The target was tubulin polymerization-promoting protein family member 3, with the sequence: MAENSDITSLEDSFRKFAIYGDTKATGQEMTGKNWSKLCKDCKVNDGKAITGTDVDIVFSKVKAKSARVITYEEFTKALEELSAKRFKGKSKEEAYEAICKLVAGKEPVSAGITV

The starting nanobody, numbered sequentially along its chain, was: EVQLVESGGGVVQPGGSLRLSCAASGFTFFRYYMHWVRQAPGKGPEWVSSIEIFSHTIKYADSVKGRFTISRDNSKNTLYLQMNSLRPEDTALYYCARTYYYLSRSELESGYFDYSSQGTLVTVSS

All structures and binding effects described here were computed rather than measured.

The first candidate carried tyrosine in place of the binder's Phe54, and the modelled interaction got weaker. Phenylalanine had rested against Tyr96 and Glu97 on a target helix, whereas the variant could not be placed reliably. Tyrosine adds only a hydroxyl, which suggested that extra length or polarity at the ring's tip was unwelcome.

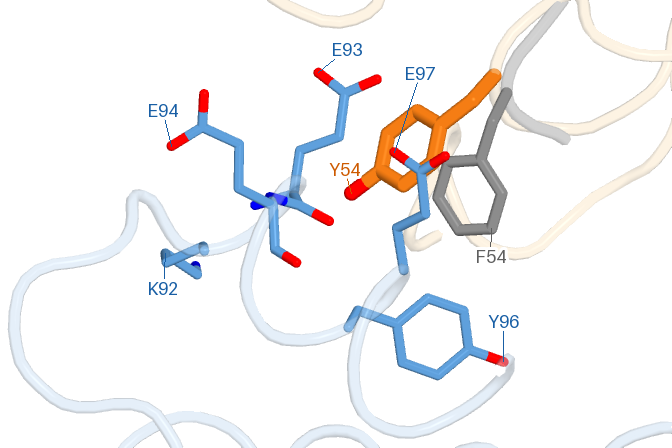
Tyrosine (orange) in place of Phe54 (gray), laid onto the earlier pose, with target Glu93, Tyr96 and Glu97 (blue). The close-ups each come from a single predicted structure, whose polar contacts are dashed; the text follows the consensus of the predictions, so the two can differ.

With isoleucine in place of Phe30 and leucine in place of Arg31, the modelled interface deteriorated. Phe30 had lain against the target's Glu80, Lys92, Glu93 and Tyr96. Arg31 had touched target Thr76, Lys77, Glu80 and Tyr96, making a hydrogen bond to Thr76 and a salt bridge with Glu80. Branched hydrocarbons offer neither a flat ring nor polar bonds, but no dependable pose emerged, and the two effects could not be separated.

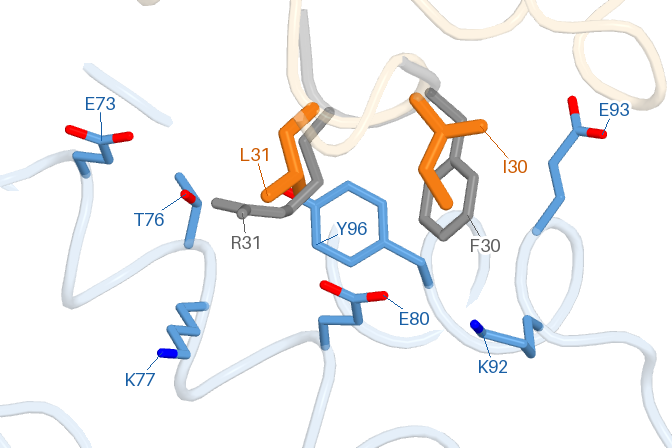
Isoleucine and leucine in place of Phe30 and Arg31, laid onto the earlier pose, with target Thr76, Glu80 and Tyr96.

Methionine in place of Arg31, together with asparagine in place of Tyr102, left the modelled interaction about the same. Methionine lost arginine's polar bonds but still lay along target Thr76, Lys77, Glu80 and Tyr96, suggesting that a long, flexible chain supplied much of what this position needed. Asparagine gave up the contact with target Thr8 but kept the backbone hydrogen bond to Glu11. New contacts of binder Ile53 with target Ile7, and binder Tyr101 with target Tyr72, may have offset the losses. The starting design remained the running best.

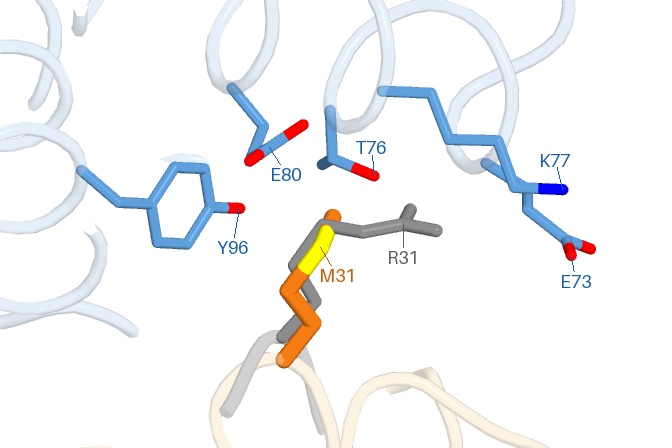
Methionine in place of Arg31, with target Thr76, Lys77, Glu80 and Tyr96.

The next candidate combined tyrosine in place of Phe30 with histidine in place of Arg31, and its modelled interaction was weaker. Both original residues had met the target's Glu80 and Tyr96. The variant gave no trustworthy arrangement, so neither substitution could be singled out.

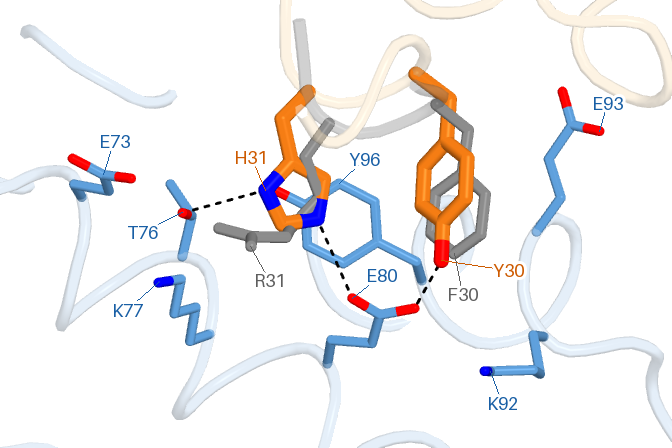
Tyrosine and histidine in place of Phe30 and Arg31, with target Thr76, Glu80 and Tyr96.

Tyrosine in place of Phe30, tested alone, made the modelled interface deteriorate. Its contacts could not be assigned with confidence. The original ring had sat among target Glu80, Lys92, Glu93 and Tyr96, where an added hydroxyl may have been hard to accommodate without shifting the fit.

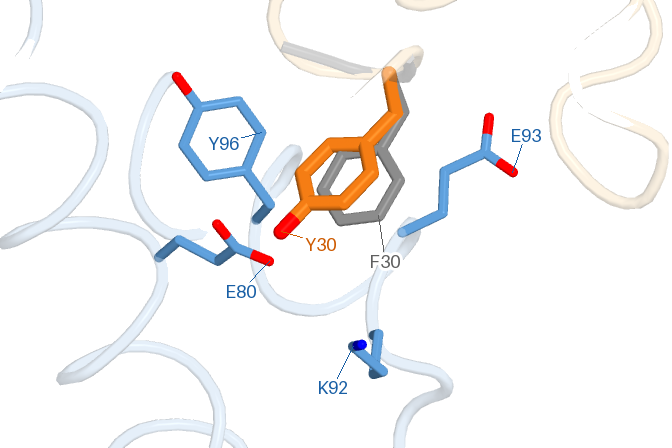
Tyrosine in place of Phe30, laid onto the earlier pose, with target Glu80, Lys92, Glu93 and Tyr96.

Asparagine in place of Phe54 weakened the modelled interaction and left the binder's position uncertain. A small polar amide probably could not replace the broad nonpolar face that phenylalanine had presented to the target's Tyr96 and Glu97.

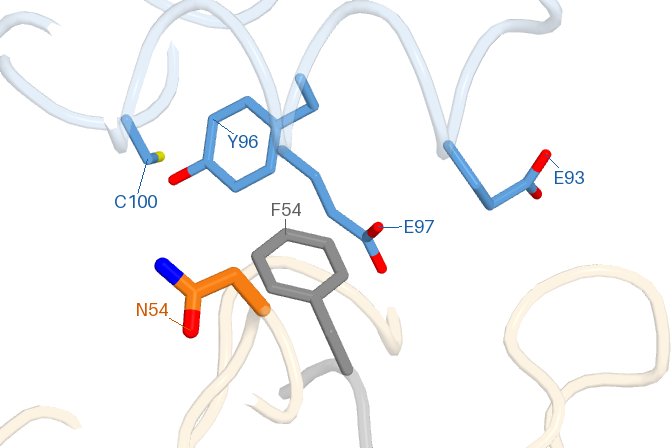
Asparagine in place of Phe54, with target Glu93, Tyr96, Glu97 and Cys100.

When histidine in place of Arg31 was the sole substitution, the modelled interaction got weaker, and no reliable pose was found. Histidine is shorter, stiffer and mostly uncharged. Since the methionine-bearing candidate had held level without a charge here, poorer reach along target Thr76, Lys77 and Glu80 seemed a likelier cause than the loss of charge alone.

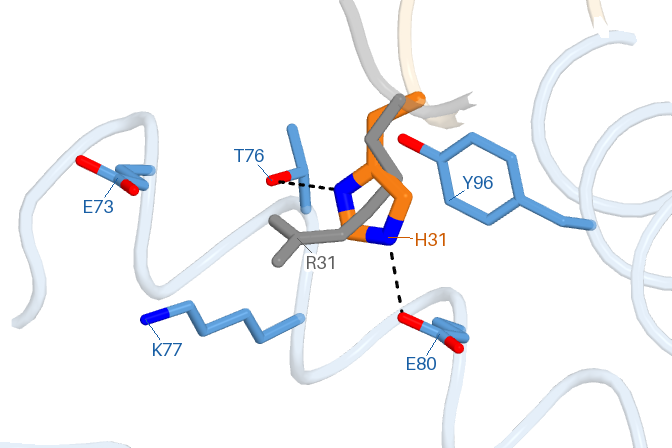
Histidine in place of Arg31, with target Thr76, Lys77, Glu80 and Tyr96.

A candidate with histidine in place of Phe54 and glycine in place of Thr57 showed a deterioration of the modelled interface. The original residues had touched the target at Tyr96 and Glu97 and at Asp6, respectively, but the new contacts were unresolved. A more polar ring, a looser backbone or both could have been responsible.

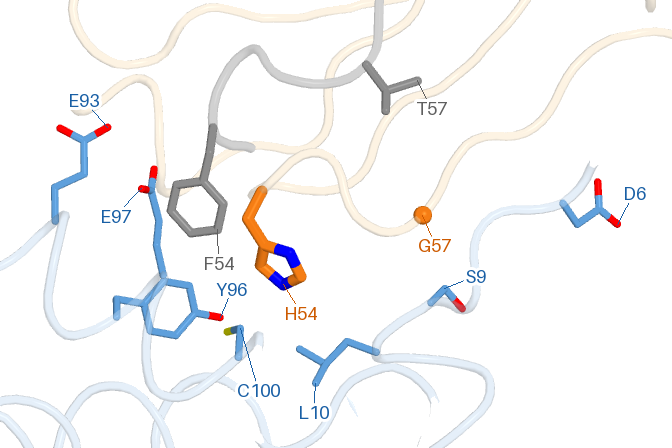
Histidine and glycine in place of Phe54 and Thr57, with target Asp6, Tyr96 and Glu97.

Lysine in place of the binder's Tyr100 gave a weaker modelled interaction. Tyrosine had leaned on target Tyr72 and Glu73 and formed a hydrogen bond with the latter. Lysine could in principle pair with that glutamate, but the model settled on no convincing pose. Its slender, charged chain may have covered this helical patch poorly.

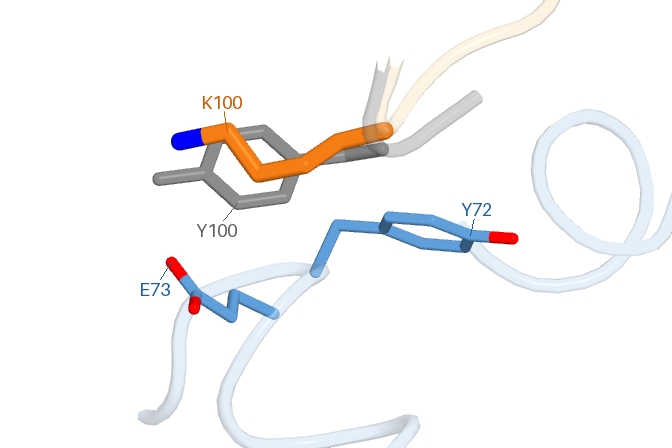
Lysine in place of Tyr100, with target Tyr72 and Glu73.

With histidine in place of Thr57, the modelled interaction was essentially unchanged. Threonine's contact with target Asp6 disappeared and histidine found no lasting partner, while binder Tyr101 gained a contact with target Tyr72. The Asp6 contact therefore appeared dispensable. The starting design was still the running best.

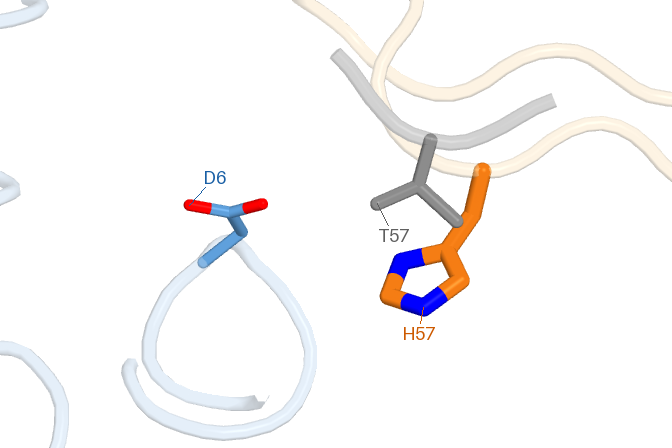
Histidine in place of Thr57, with target Asp6.

Leucine in place of Tyr100 was then paired with arginine in place of Tyr101, and the modelled interface improved. Leucine stayed against target Tyr72 and Glu73 without the hydrogen bond, suggesting that nonpolar bulk sufficed there. Arginine kept the contact with target Glu11 and brought a complementary charge near it, although no salt bridge was seen. Binder Ile53 also reached target Tyr96. Neither substitution could be credited alone, and both were carried into the new running best.

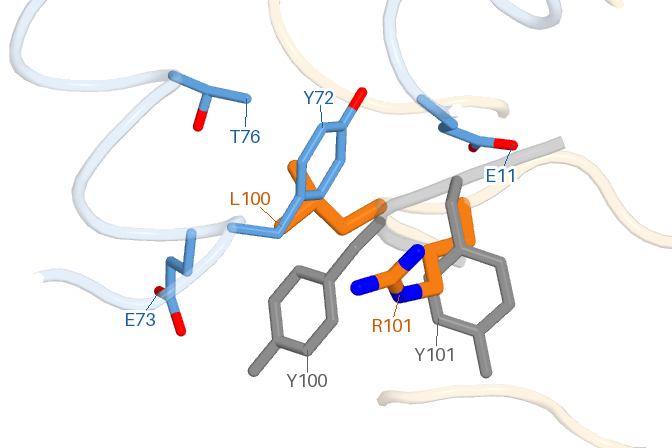
Leucine and arginine in place of Tyr100 and Tyr101, with target Glu11, Tyr72 and Glu73.

On that background, arginine in place of Tyr33 made the modelled interaction stronger. In the running best, the tyrosine had rested on Ile7 in a target loop, whereas arginine formed a salt bridge with Glu11 on the adjoining helix. This charge pairing apparently outweighed the loss of both the ring's contact and that between binder Ile53 and target Tyr96. The candidate became the running best.

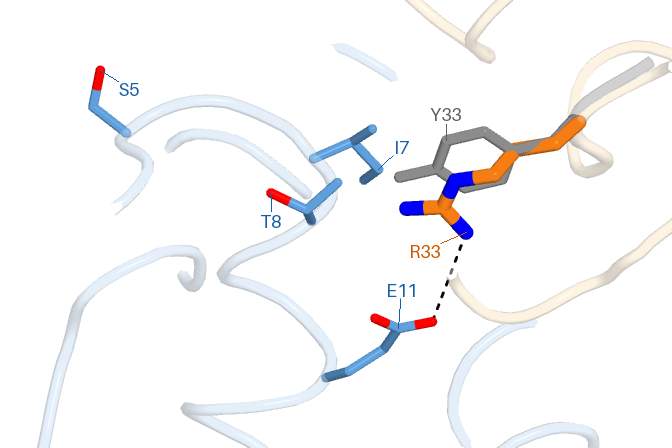
Arginine in place of Tyr33, with target Ile7, Thr8 and Glu11.

Histidine in place of Phe30, combined with tyrosine in place of Arg33, caused the modelled interface to deteriorate sharply, with no credible pose. Restoring tyrosine removed the charge that had paired with target Glu11, which probably explained part of the loss. A smaller, more polar ring among target Glu80, Lys92, Glu93 and Tyr96 may have added to it.

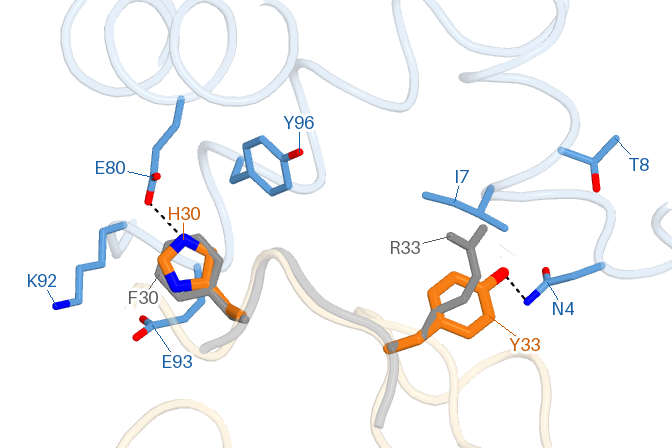
Histidine and tyrosine in place of Phe30 and Arg33, with target Ile7, Thr8, Glu80 and Tyr96.

With glutamine in place of Arg31 and proline in place of Leu100, the modelled interaction became far weaker, and the binder could not be positioned with confidence. Glutamine may have lacked arginine's fit along target Thr76, Lys77 and Glu80. Proline restricts the backbone and may have distorted the loop facing target Tyr72 and Glu73. Their separate shares remained unknown.

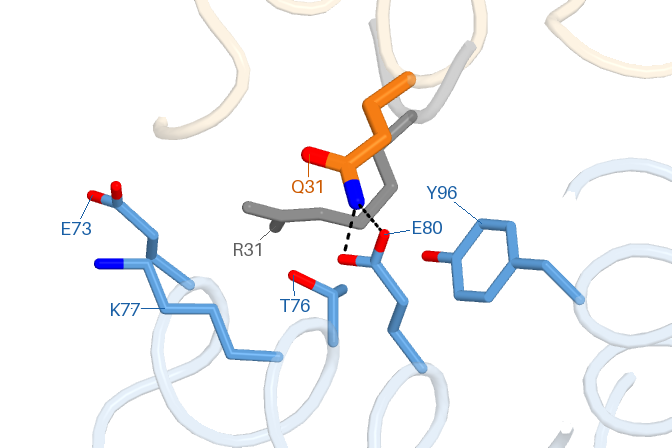
Glutamine in place of Arg31, with target Thr76, Lys77, Glu80 and Tyr96.

Another candidate carried tyrosine in place of Phe30 and glutamine in place of Arg31, and its modelled interface deteriorated greatly. Both new side chains formed hydrogen bonds to target Glu80, but neither retained the close packing against it. Tyrosine still met target Lys92, Glu93 and Tyr96. Glutamine kept Tyr96 but lost the salt bridge and the contacts with Thr76 and Lys77. The new hydrogen bonds seemed a poor exchange, perhaps because water already satisfies such groups at a protein surface. The running best was unchanged.

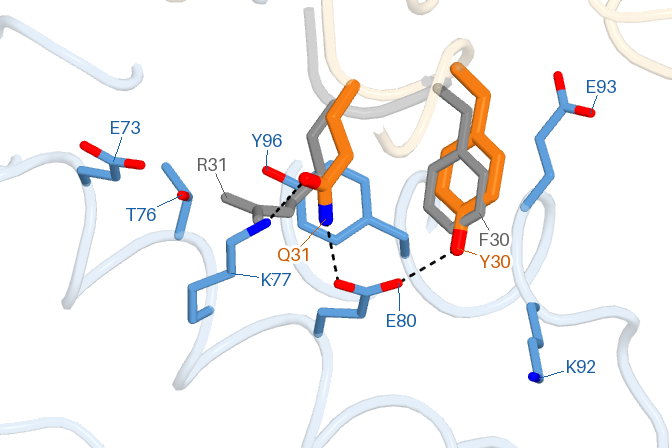
Tyrosine and glutamine in place of Phe30 and Arg31, with target Thr76, Lys77, Glu80 and Tyr96.

Leucine in place of Ile53 strengthened the modelled interaction and was carried forward. Isoleucine had touched target Ile7, whereas leucine made no persistent contact with the target, and the neighbouring binder Phe54 gained one with target Glu93. Moving the side chain's branch point may have let the loop settle differently, but the contacts did not directly explain the gain.

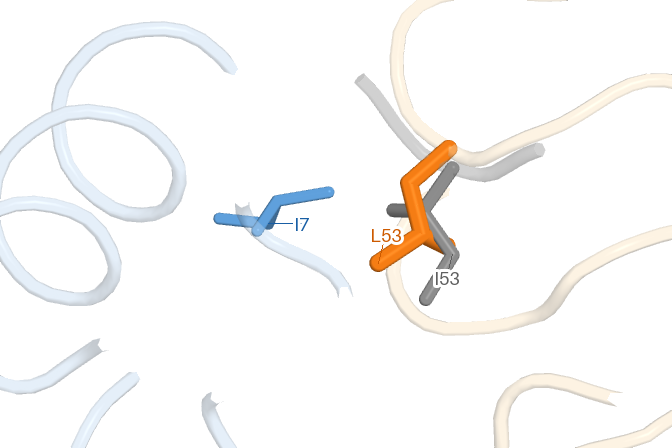
Leucine in place of Ile53, with target Ile7.

The best design overall thus carried arginine in place of Tyr33, leucine in place of Ile53, leucine in place of Tyr100 and arginine in place of Tyr101. Its modelled interaction was far stronger than that of the starting design, and its interface was predicted with moderate confidence.

Its sequence was: EVQLVESGGGVVQPGGSLRLSCAASGFTFFRYRMHWVRQAPGKGPEWVSSIELFSHTIKYADSVKGRFTISRDNSKNTLYLQMNSLRPEDTALYYCARTLRYLSRSELESGYFDYSSQGTLVTVSS

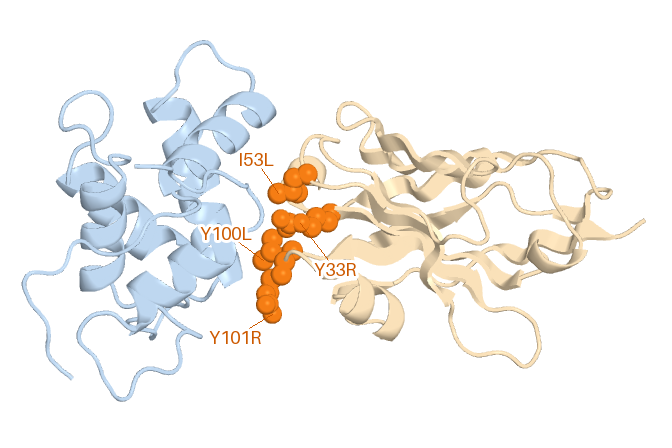
The whole final complex, with the target pale blue, the binder pale orange and the side chains that differ from the start as orange spheres.

Taken together, the predictions favored phenylalanine at binder positions 30 and 54, against the helical surface around target Tyr96. At position 31 they favored a long, flexible chain lying along target Thr76, Lys77 and Glu80: arginine, with methionine tolerated in one paired substitution. Near target Glu11 they preferred a salt-bridging arginine at 33 and, as a pair, arginine at 101 with leucine at 100, the latter covering target Tyr72 and Glu73. Leucine was preferred at 53, perhaps indirectly, while the side chains at 57 and 102 appeared more permissive. The best design also retained hydrogen bonds from binder Tyr32, His56 and Asn74 to target Glu73, Glu97 and Glu93, respectively, although these positions were never varied. The predictions disfavored tyrosine at 30 or 54, asparagine at 54, histidine at 31 and lysine at 100, as well as trading close packing around target Glu80 for hydrogen bonds to it.